Designing a minibinder against ribosomal protein eL31

A tryptophan sits on a helix of the target, offering its broad aromatic ring in a site otherwise rich in lysine and arginine. The target is large ribosomal subunit protein eL31 from an unclassified Candidatus Heimdallarchaeota archaeon, and the sequence used may be one domain of it.

Target sequence: MSEDIKDLDSEIIDQRTVTISFSKPVYGDNVPRRKRTPHALKYLKNIIQRHWDVDNVIIDPEVNRAIWKRGIQYPPRKITVKIIKSEEDSVEVFLAD

Starting binder, 93 residues long: SEEEEERILEFLKELLIRLVRKFINFSEGQLKEFERIAEEAKSIDELFDRGVAFVLDNAKNKDKNKFMDAVSDIAIVSDKEEELIELAREVLQ

Co-folded model of the target and the binder:
């Protein structure tokens, strides 16, 4: 029974909500304005890879939409996401409510 | 320069259309609309802003991740023509 429950929830074993700031690494690190939004996305993926020790970070389209909402020059200053371990070397990243 | 930026813009239009064809399963009508958006763009910023919005609004979720990864990498090098050309070759393979 517990192994069956584990199979049903194997993609959602570990989940955490975090707020990631782009103020310093994107707005403050002398990133050219035209490149801020793609840098924010890259920073988001890199920091999650490092902290969750995974190679594969799957960004939900709504997270991409939130980051790109104001175009290539103006990512949000921060974003709050829910990170869900989906497989041994993968996490999925969703907007937190 | 303005001449270099125009050359890069025209290259990026073709590149983004090829990326959509590679990664996104658009209908013929959706592809033609994306091509129109790309051709009408007057600046690199406009091209990315409108092109990315169209894909995010209209593509199936399963197709978006690889496209968004490629577009982000391309945008980062979009002011360096030589690096852009090399990256384009890699992402289109």
């Amino acid at each position: 029974m517990s192994e069956d429950i584990k199979d049903l929830d194997s993609e959602i074993i570990d989940q955490r909500t975090v707020t990631i700031s782009f103020s310093k690494p994107v707005y403050g690190d002398n990133v050219p304005r035209r490149k801020r939004t793609p840098h924010a996305l890259k920073y988001l993926k890199n920091i999650i890879q490092r902290h969750w020790d995974v190679d594969n970070v799957i960004i939900d389209p709504e997270v991409n939409r939130a980051i790109w909402k104001r175009g290539i020059q103006y990512p949000p200053r921060k974003i709050t996401v829910k990170i869900i371990k989906s497989e041994e070397d993968s996490v999925e990243v969703f907007l937190a409510d | 320069s303005e001449e270099e930026e125009e050359r890069i813009l025209e290259f990026l239009k073709e590149l983004l259309i090829r990326l959509v064809r590679k990664f996104i399963n658009f209908s013929e009508g959706q592809l033609k609309e994306f091509e129109r958006i790309a051709e009408e763009a007057k600046s690199i910023d406009e091209l990315f802003d409108r092109g990315v919005a169209f894909v995010l609004d209209n593509a199936k979720n399963k197709d978006k991740n690889k496209f968004m990864d490629a577009v982000s990498d391309i945008a980062i090098v979009s002011d360096k023509e030589e690096e852009l050309i090399e990256l384009a070759r890699e992402v289109l393979q």

The binder faces the site mainly with its third and fourth helices. Every structure and outcome here is a computer prediction, and none is measured. Each design is made from, and compared with, the best one so far, called the parent sequence. Mutations are always in the binder.

What happens with Met68→Leu/Ile76→Val, both in the fourth helix? Predicted binding is greatly reduced. The methionine lies against target Asn64 and Trp68, while leucine reaches only Asn64. Valine keeps the backbone hydrogen bond to target Lys35 and the contact with Pro38, but loses His39. Shorter side chains seem to cover the surface less well, though we cannot divide the blame between them. The starting sequence remains the parent.

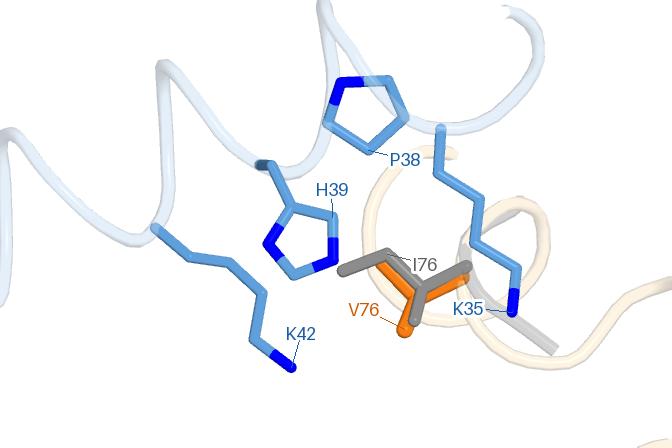
Ile76→Val beside target Lys35, Pro38, His39 and Lys42, with the old side chain gray, the new one orange and target residues blue. Each close-up shows one of several predicted models, with close polar atoms joined by dashes; some don't hold up in repeat predictions, and the text doesn't count them.

What about Asn65→Asp, in the same helix? This improves predicted binding. The asparagine only grazes target Ile58, Ile59 and Asn64. Aspartate, nearly the same size, forms a salt bridge with target Lys45, rests against Ile58 and hydrogen-bonds to the backbone of Ile59. Its negative charge probably anchors it between the lysine and the target's strand. This design becomes the parent sequence.

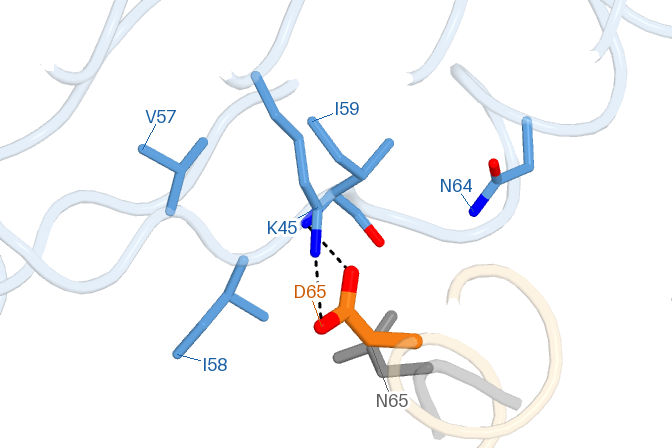
Asn65→Asp with target Lys45, Ile58, Ile59 and Asn64.

How does Val52→Leu fare, in the third helix? Predicted binding is reduced, so valine stays. Both side chains touch target Trp68, and the contacts alone do not explain the difference. Perhaps the longer leucine fits less comfortably against the ring.

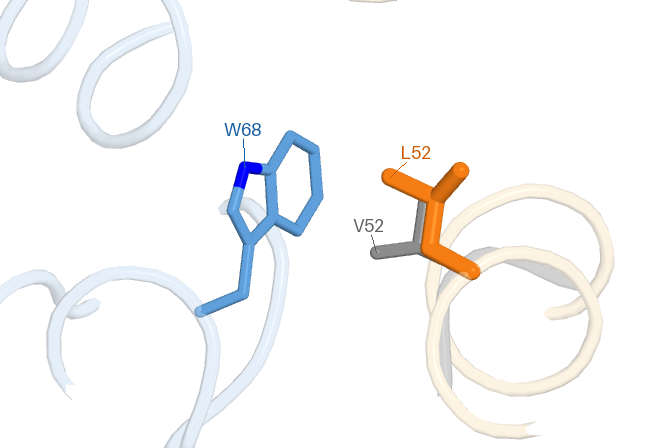
Val52→Leu next to target Trp68.

Suppose we pair a loop mutation with one in the third helix, Phe26→Leu/Asp49→Asn? Predicted binding is improved, and both are carried forward. Binder position 26 has no lasting contact with the target in either form. At 49, asparagine lies against target Gly71 and hydrogen-bonds to the Ile72 backbone, just as aspartate does. Elsewhere, binder Leu56 now meets target Pro61, and binder Ile76 meets target Lys42. The helices may settle a little differently, but neither mutation can take sole credit.

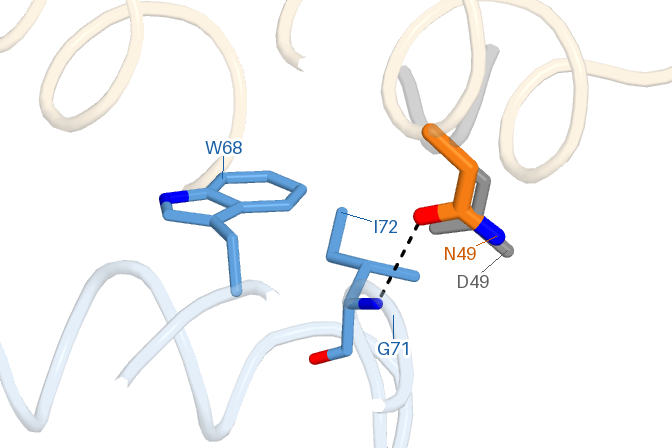
Asp49→Asn with target Trp68, Gly71 and Ile72.

What would you expect from Leu56→Phe, farther along the third helix? It reduces predicted binding. Leucine fits against target Pro61, Asn64 and Arg65. Phenylalanine keeps Pro61, Asn64 and the backbone hydrogen bond to Arg65, but no longer packs against that arginine. A rigid ring may follow this surface less well, and the parent sequence keeps leucine.

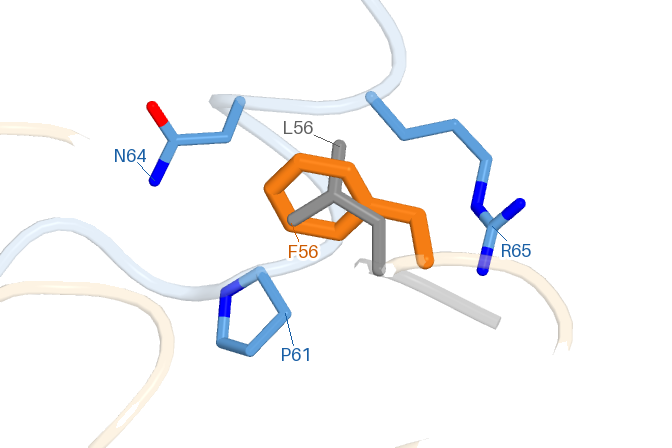
Leu56→Phe among target Pro61, Asn64 and Arg65.

And Phe48→Gly/Asn49→Gln, neighbours in that helix? Here predicted binding is sharply reduced, and neither is kept. Phenylalanine spans target Trp68 and Ile72, whereas glycine, with no side chain, hardly reaches the tryptophan. Glutamine still touches target Gly71, but its hydrogen bond moves from the backbone of Ile72 to that of Lys69. Binder Asp45 also loses its salt bridge to target Arg34. Lost aromatic packing is a plausible cause, and glycine tends to loosen helices, but the glutamine may contribute too.

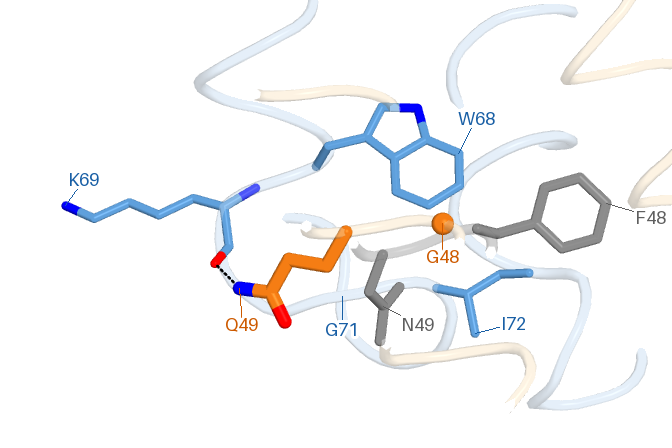
Phe48→Gly/Asn49→Gln with target Trp68, Lys69, Gly71 and Ile72.

Where does Phe48→Lys/Asp57→Tyr/Lys64→Arg/Ile76→Glu take us? To greatly reduced predicted binding, so the parent sequence stands. This design has no reliably modelled position on the target, and we can reason only from the old contacts. Binder Phe48 covers target Trp68 and Ile72, while binder Ile76 lies on target Pro38, His39 and Lys42. Charges may be poor substitutes for that nonpolar packing. Tyrosine also removes the charge that pairs with target Arg65, and arginine replaces a lysine resting on target Pro61.

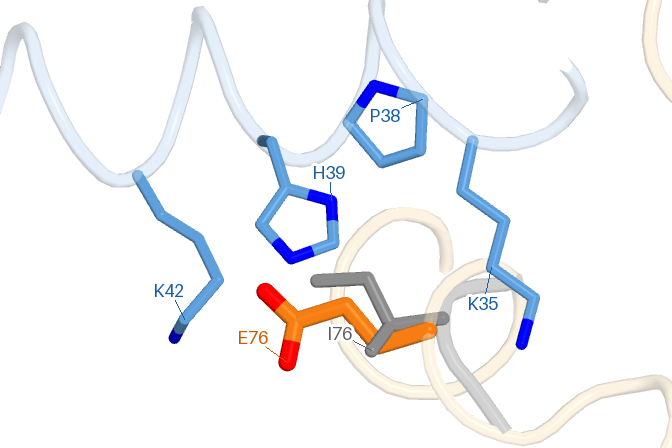
Ile76→Glu, overlaid on the parent's pose, with target Lys35, Pro38, His39 and Lys42.

What does the charge reversal Glu39→Arg do in the second helix? It leaves predicted binding essentially unchanged. Neither side chain keeps any contact with the target, which probably explains the indifference. Binder Asp69 gains some packing against target Lys45, to no clear effect, and the mutation is not retained.

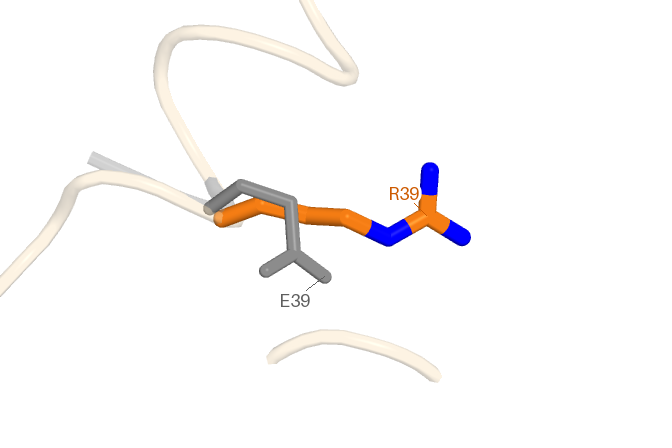
Glu39→Arg, with no target residue near enough to be drawn.

How about Gln30→Glu/Glu35→Lys/Ala59→Gly/Lys64→Met? Predicted binding is improved, and all four enter the parent sequence. Binder positions 30 and 35, in the second helix, and 59, in a loop, make no consistent target contact before or after. In the fourth helix, methionine rests on target Pro61 as lysine did, but without a positive charge, which may suit so basic a surface. Binder Asp69 gains a salt bridge to target Lys42, and binder Ser72 packs against that same lysine. Other contacts disappear, including the bridge from binder Asp57 to target Arg65. We cannot say which mutation tips the balance.

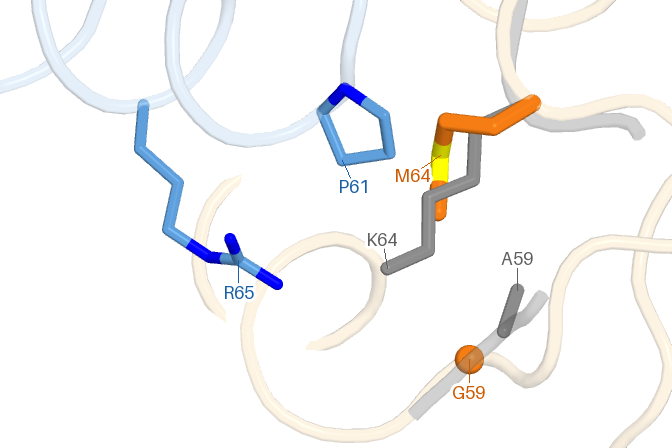
Ala59→Gly/Lys64→Met near target Pro61 and Arg65.

What follows from Val52→Glu/Leu56→Ile/Asp65→Pro/Asp73→Glu, spread over both interface helices? Predicted binding is much reduced, and the design is dropped. No dependable arrangement of the complex emerges, so any explanation is tentative. Glutamate puts a charge where valine meets target Trp68. Proline cannot make the salt bridge to target Lys45 and may distort the fourth helix. The milder mutations alter the leucine lying on target Asn64, Arg65 and Trp68, and the aspartate paired with target Lys42.

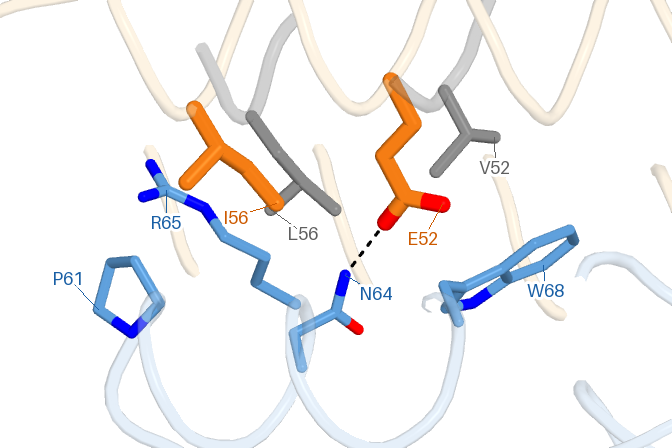
Val52→Glu/Leu56→Ile with target Pro61, Asn64, Arg65 and Trp68.

What do you make of Phe23→Tyr/Asn25→Lys/Asp65→Asn/Asp69→Ser? Together they reduce predicted binding, and none is kept. Binder positions 23 and 25, in the first helix and the following loop, have no regular partner on the target. Asparagine at 65 retains the hydrogen bond to the backbone of target Ile59 but loses Lys45 and Ile58. Serine at 69 gives up the bridge to target Lys42 and only brushes Lys45. Removing acids that face lysines is the likeliest explanation.

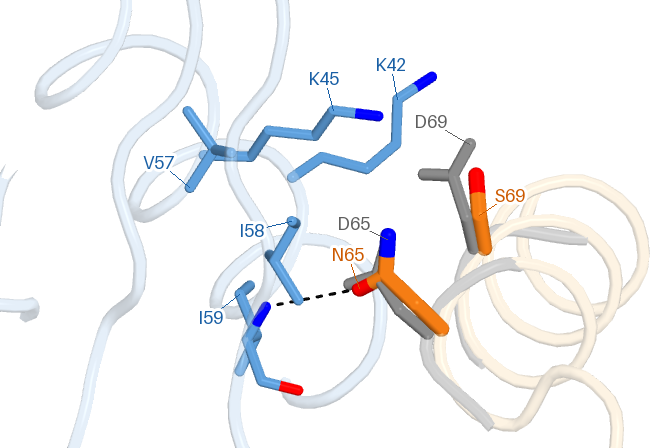
Asp65→Asn/Asp69→Ser with target Lys42, Lys45, Ile58 and Ile59.

And if the mutations are Asp45→Tyr/Leu56→Glu/Met64→Ile/Ile76→Trp? Predicted binding is reduced by a wide margin, leaving the parent sequence in place. The new complex is too uncertain to read contacts from. In the parent, binder Asp45 bridges to target Arg34 and hydrogen-bonds to Gln73, and tyrosine lacks its charge. Glutamate replaces a leucine that packs against the target's helix, isoleucine changes the shape facing target Pro61, and tryptophan may crowd target Pro38 and His39. Any of these could matter.

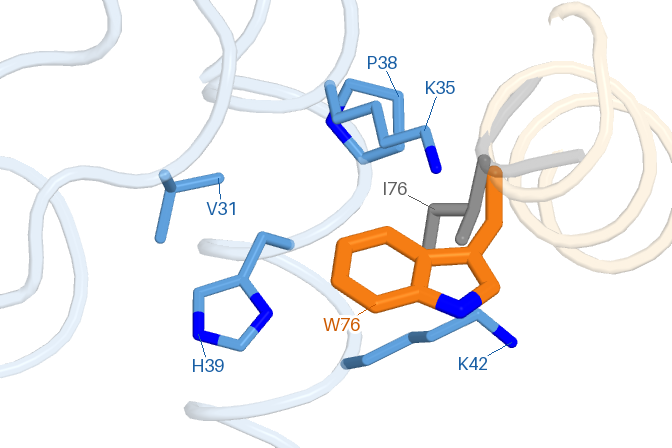
Ile76→Trp with target Val31, Lys35, Pro38, His39 and Lys42.

What does Asp65→Ala do by itself? Predicted binding is reduced. Alanine loses the salt bridge to target Lys45 and the hydrogen bond to the Ile59 backbone, and only skims the strand. Binder Asp69 and Ser72 also let go of target Lys42, although binder Ile76 picks it up. The aspartate, which stays, may therefore help position its stretch of helix as well as making contacts of its own.

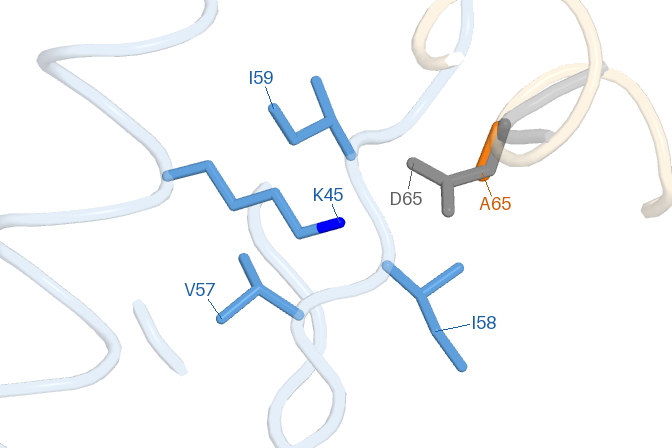
Asp65→Ala opposite target Lys45, Val57, Ile58 and Ile59.

How does Leu56→Ile/Asp73→Trp compare with the parent sequence? Its predicted binding is reduced, and it is set aside. Isoleucine preserves leucine's contacts with target Asn64, Arg65 and Trp68, and binder Asp57 regains its bridge to that arginine. In the fourth helix, tryptophan leans on target Lys42 where aspartate made a salt bridge. The lost charge pair is the more visible suspect, though isoleucine's weaker preference for helices could also count.

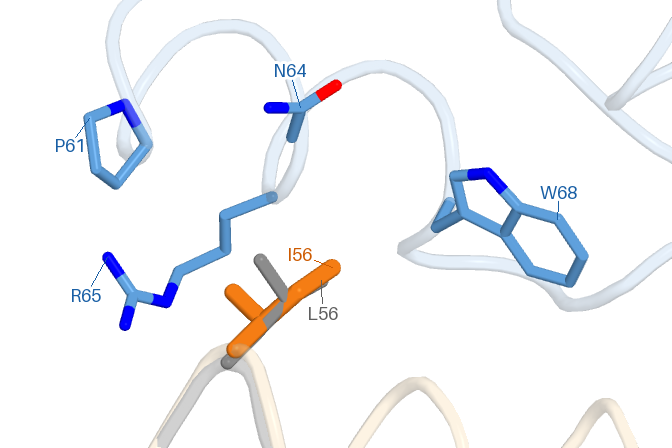
Leu56→Ile beside target Pro61, Asn64, Arg65 and Trp68.

What of two conservative mutations, Asp65→Asn/Met68→Leu? Predicted binding is strongly reduced, and both are discarded. Asparagine still hydrogen-bonds to the backbone of target Ile59 but forfeits the Lys45 bridge, and leucine again touches target Asn64 while missing Trp68. Salt bridges to target Arg34 and Lys42 go too. Both designs containing Met68→Leu suffer large drops, suggesting that reaching the tryptophan matters, although neither tests that mutation alone.

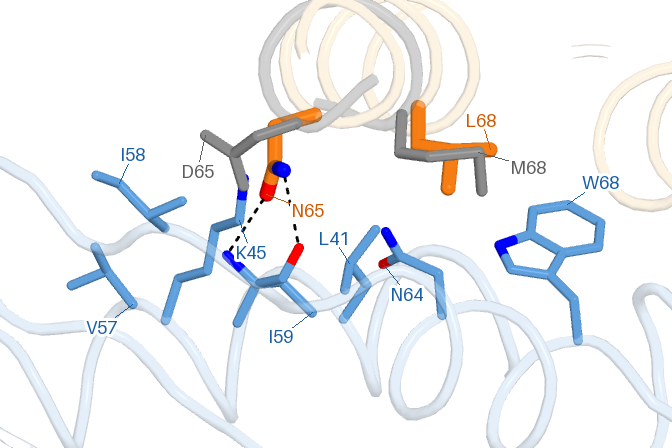
Asp65→Asn/Met68→Leu with target Lys45, Ile59, Asn64 and Trp68.

Which way does Asp65→Asn/Asp79→Gln go? Toward reduced predicted binding, so the parent sequence holds. Asparagine keeps its contacts with target Ile58 and Ile59, but not the bridge to Lys45. Glutamine, in the loop after the fourth helix, loses the bridge to target Lys35 and only grazes it and Arg34. Binder Asp69 also parts from target Lys42. Once more, neutral amides seem unable to stand in for acids facing lysines, though the two effects cannot be separated.

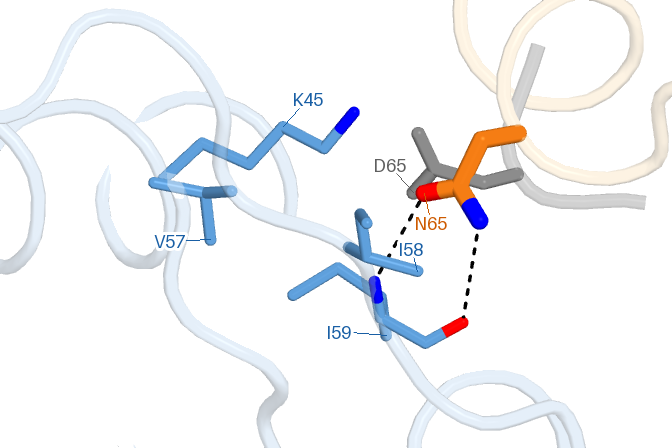
Asp65→Asn facing target Lys45, Val57, Ile58 and Ile59.

The best design overall carries Phe26→Leu/Gln30→Glu/Glu35→Lys/Asp49→Asn/Ala59→Gly/Lys64→Met/Asn65→Asp. Its predicted binding is greatly improved over the start, and its interface is modelled with confidence.

Its sequence is: SEEEEERILEFLKELLIRLVRKFINLSEGELKEFKRIAEEAKSIDELFNRGVAFVLDNGKNKDMDKFMDAVSDIAIVSDKEEELIELAREVLQ

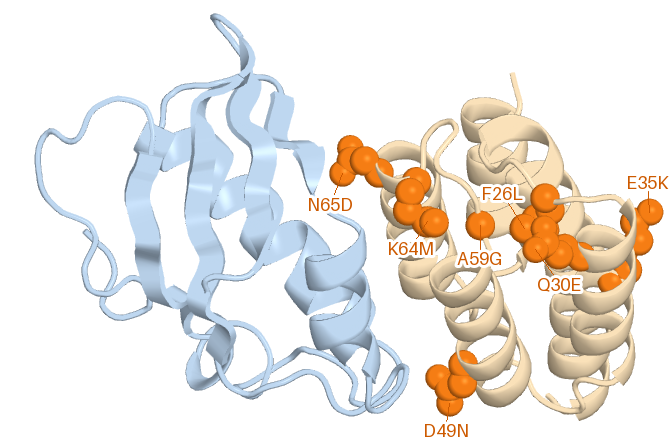
The whole final complex, with the target pale blue, the binder pale orange and side chains that differ from the start as orange spheres.

So what does this target want from a binder? The predictions favor a closely fitted nonpolar patch around target Trp68, supplied by binder Phe48, Val52, Leu56 and Met68, with binder Ile76 covering target Pro38 and His39. Extra bulk is no sure gain, since leucine at 52 and phenylalanine at 56 each reduce predicted binding on their own. Neutral residues serve at binder positions 49 and 64, where asparagine hydrogen-bonds to the backbone of target Ile72 and methionine rests on target Pro61.

Around that patch, the predictions favor acids facing the target's positive charges. The firmest case is binder Asp65, which engages both target Lys45 and the Ile59 backbone. Combined mutations also support keeping binder Asp45 opposite target Arg34, binder Asp69 and Asp73 opposite target Lys42, and binder Asp79 opposite target Lys35. The predictions argue against neutralizing these acids and, on the evidence of combined mutations only, against shortening or charging the nonpolar side chains or putting glycine or proline into the interface helices.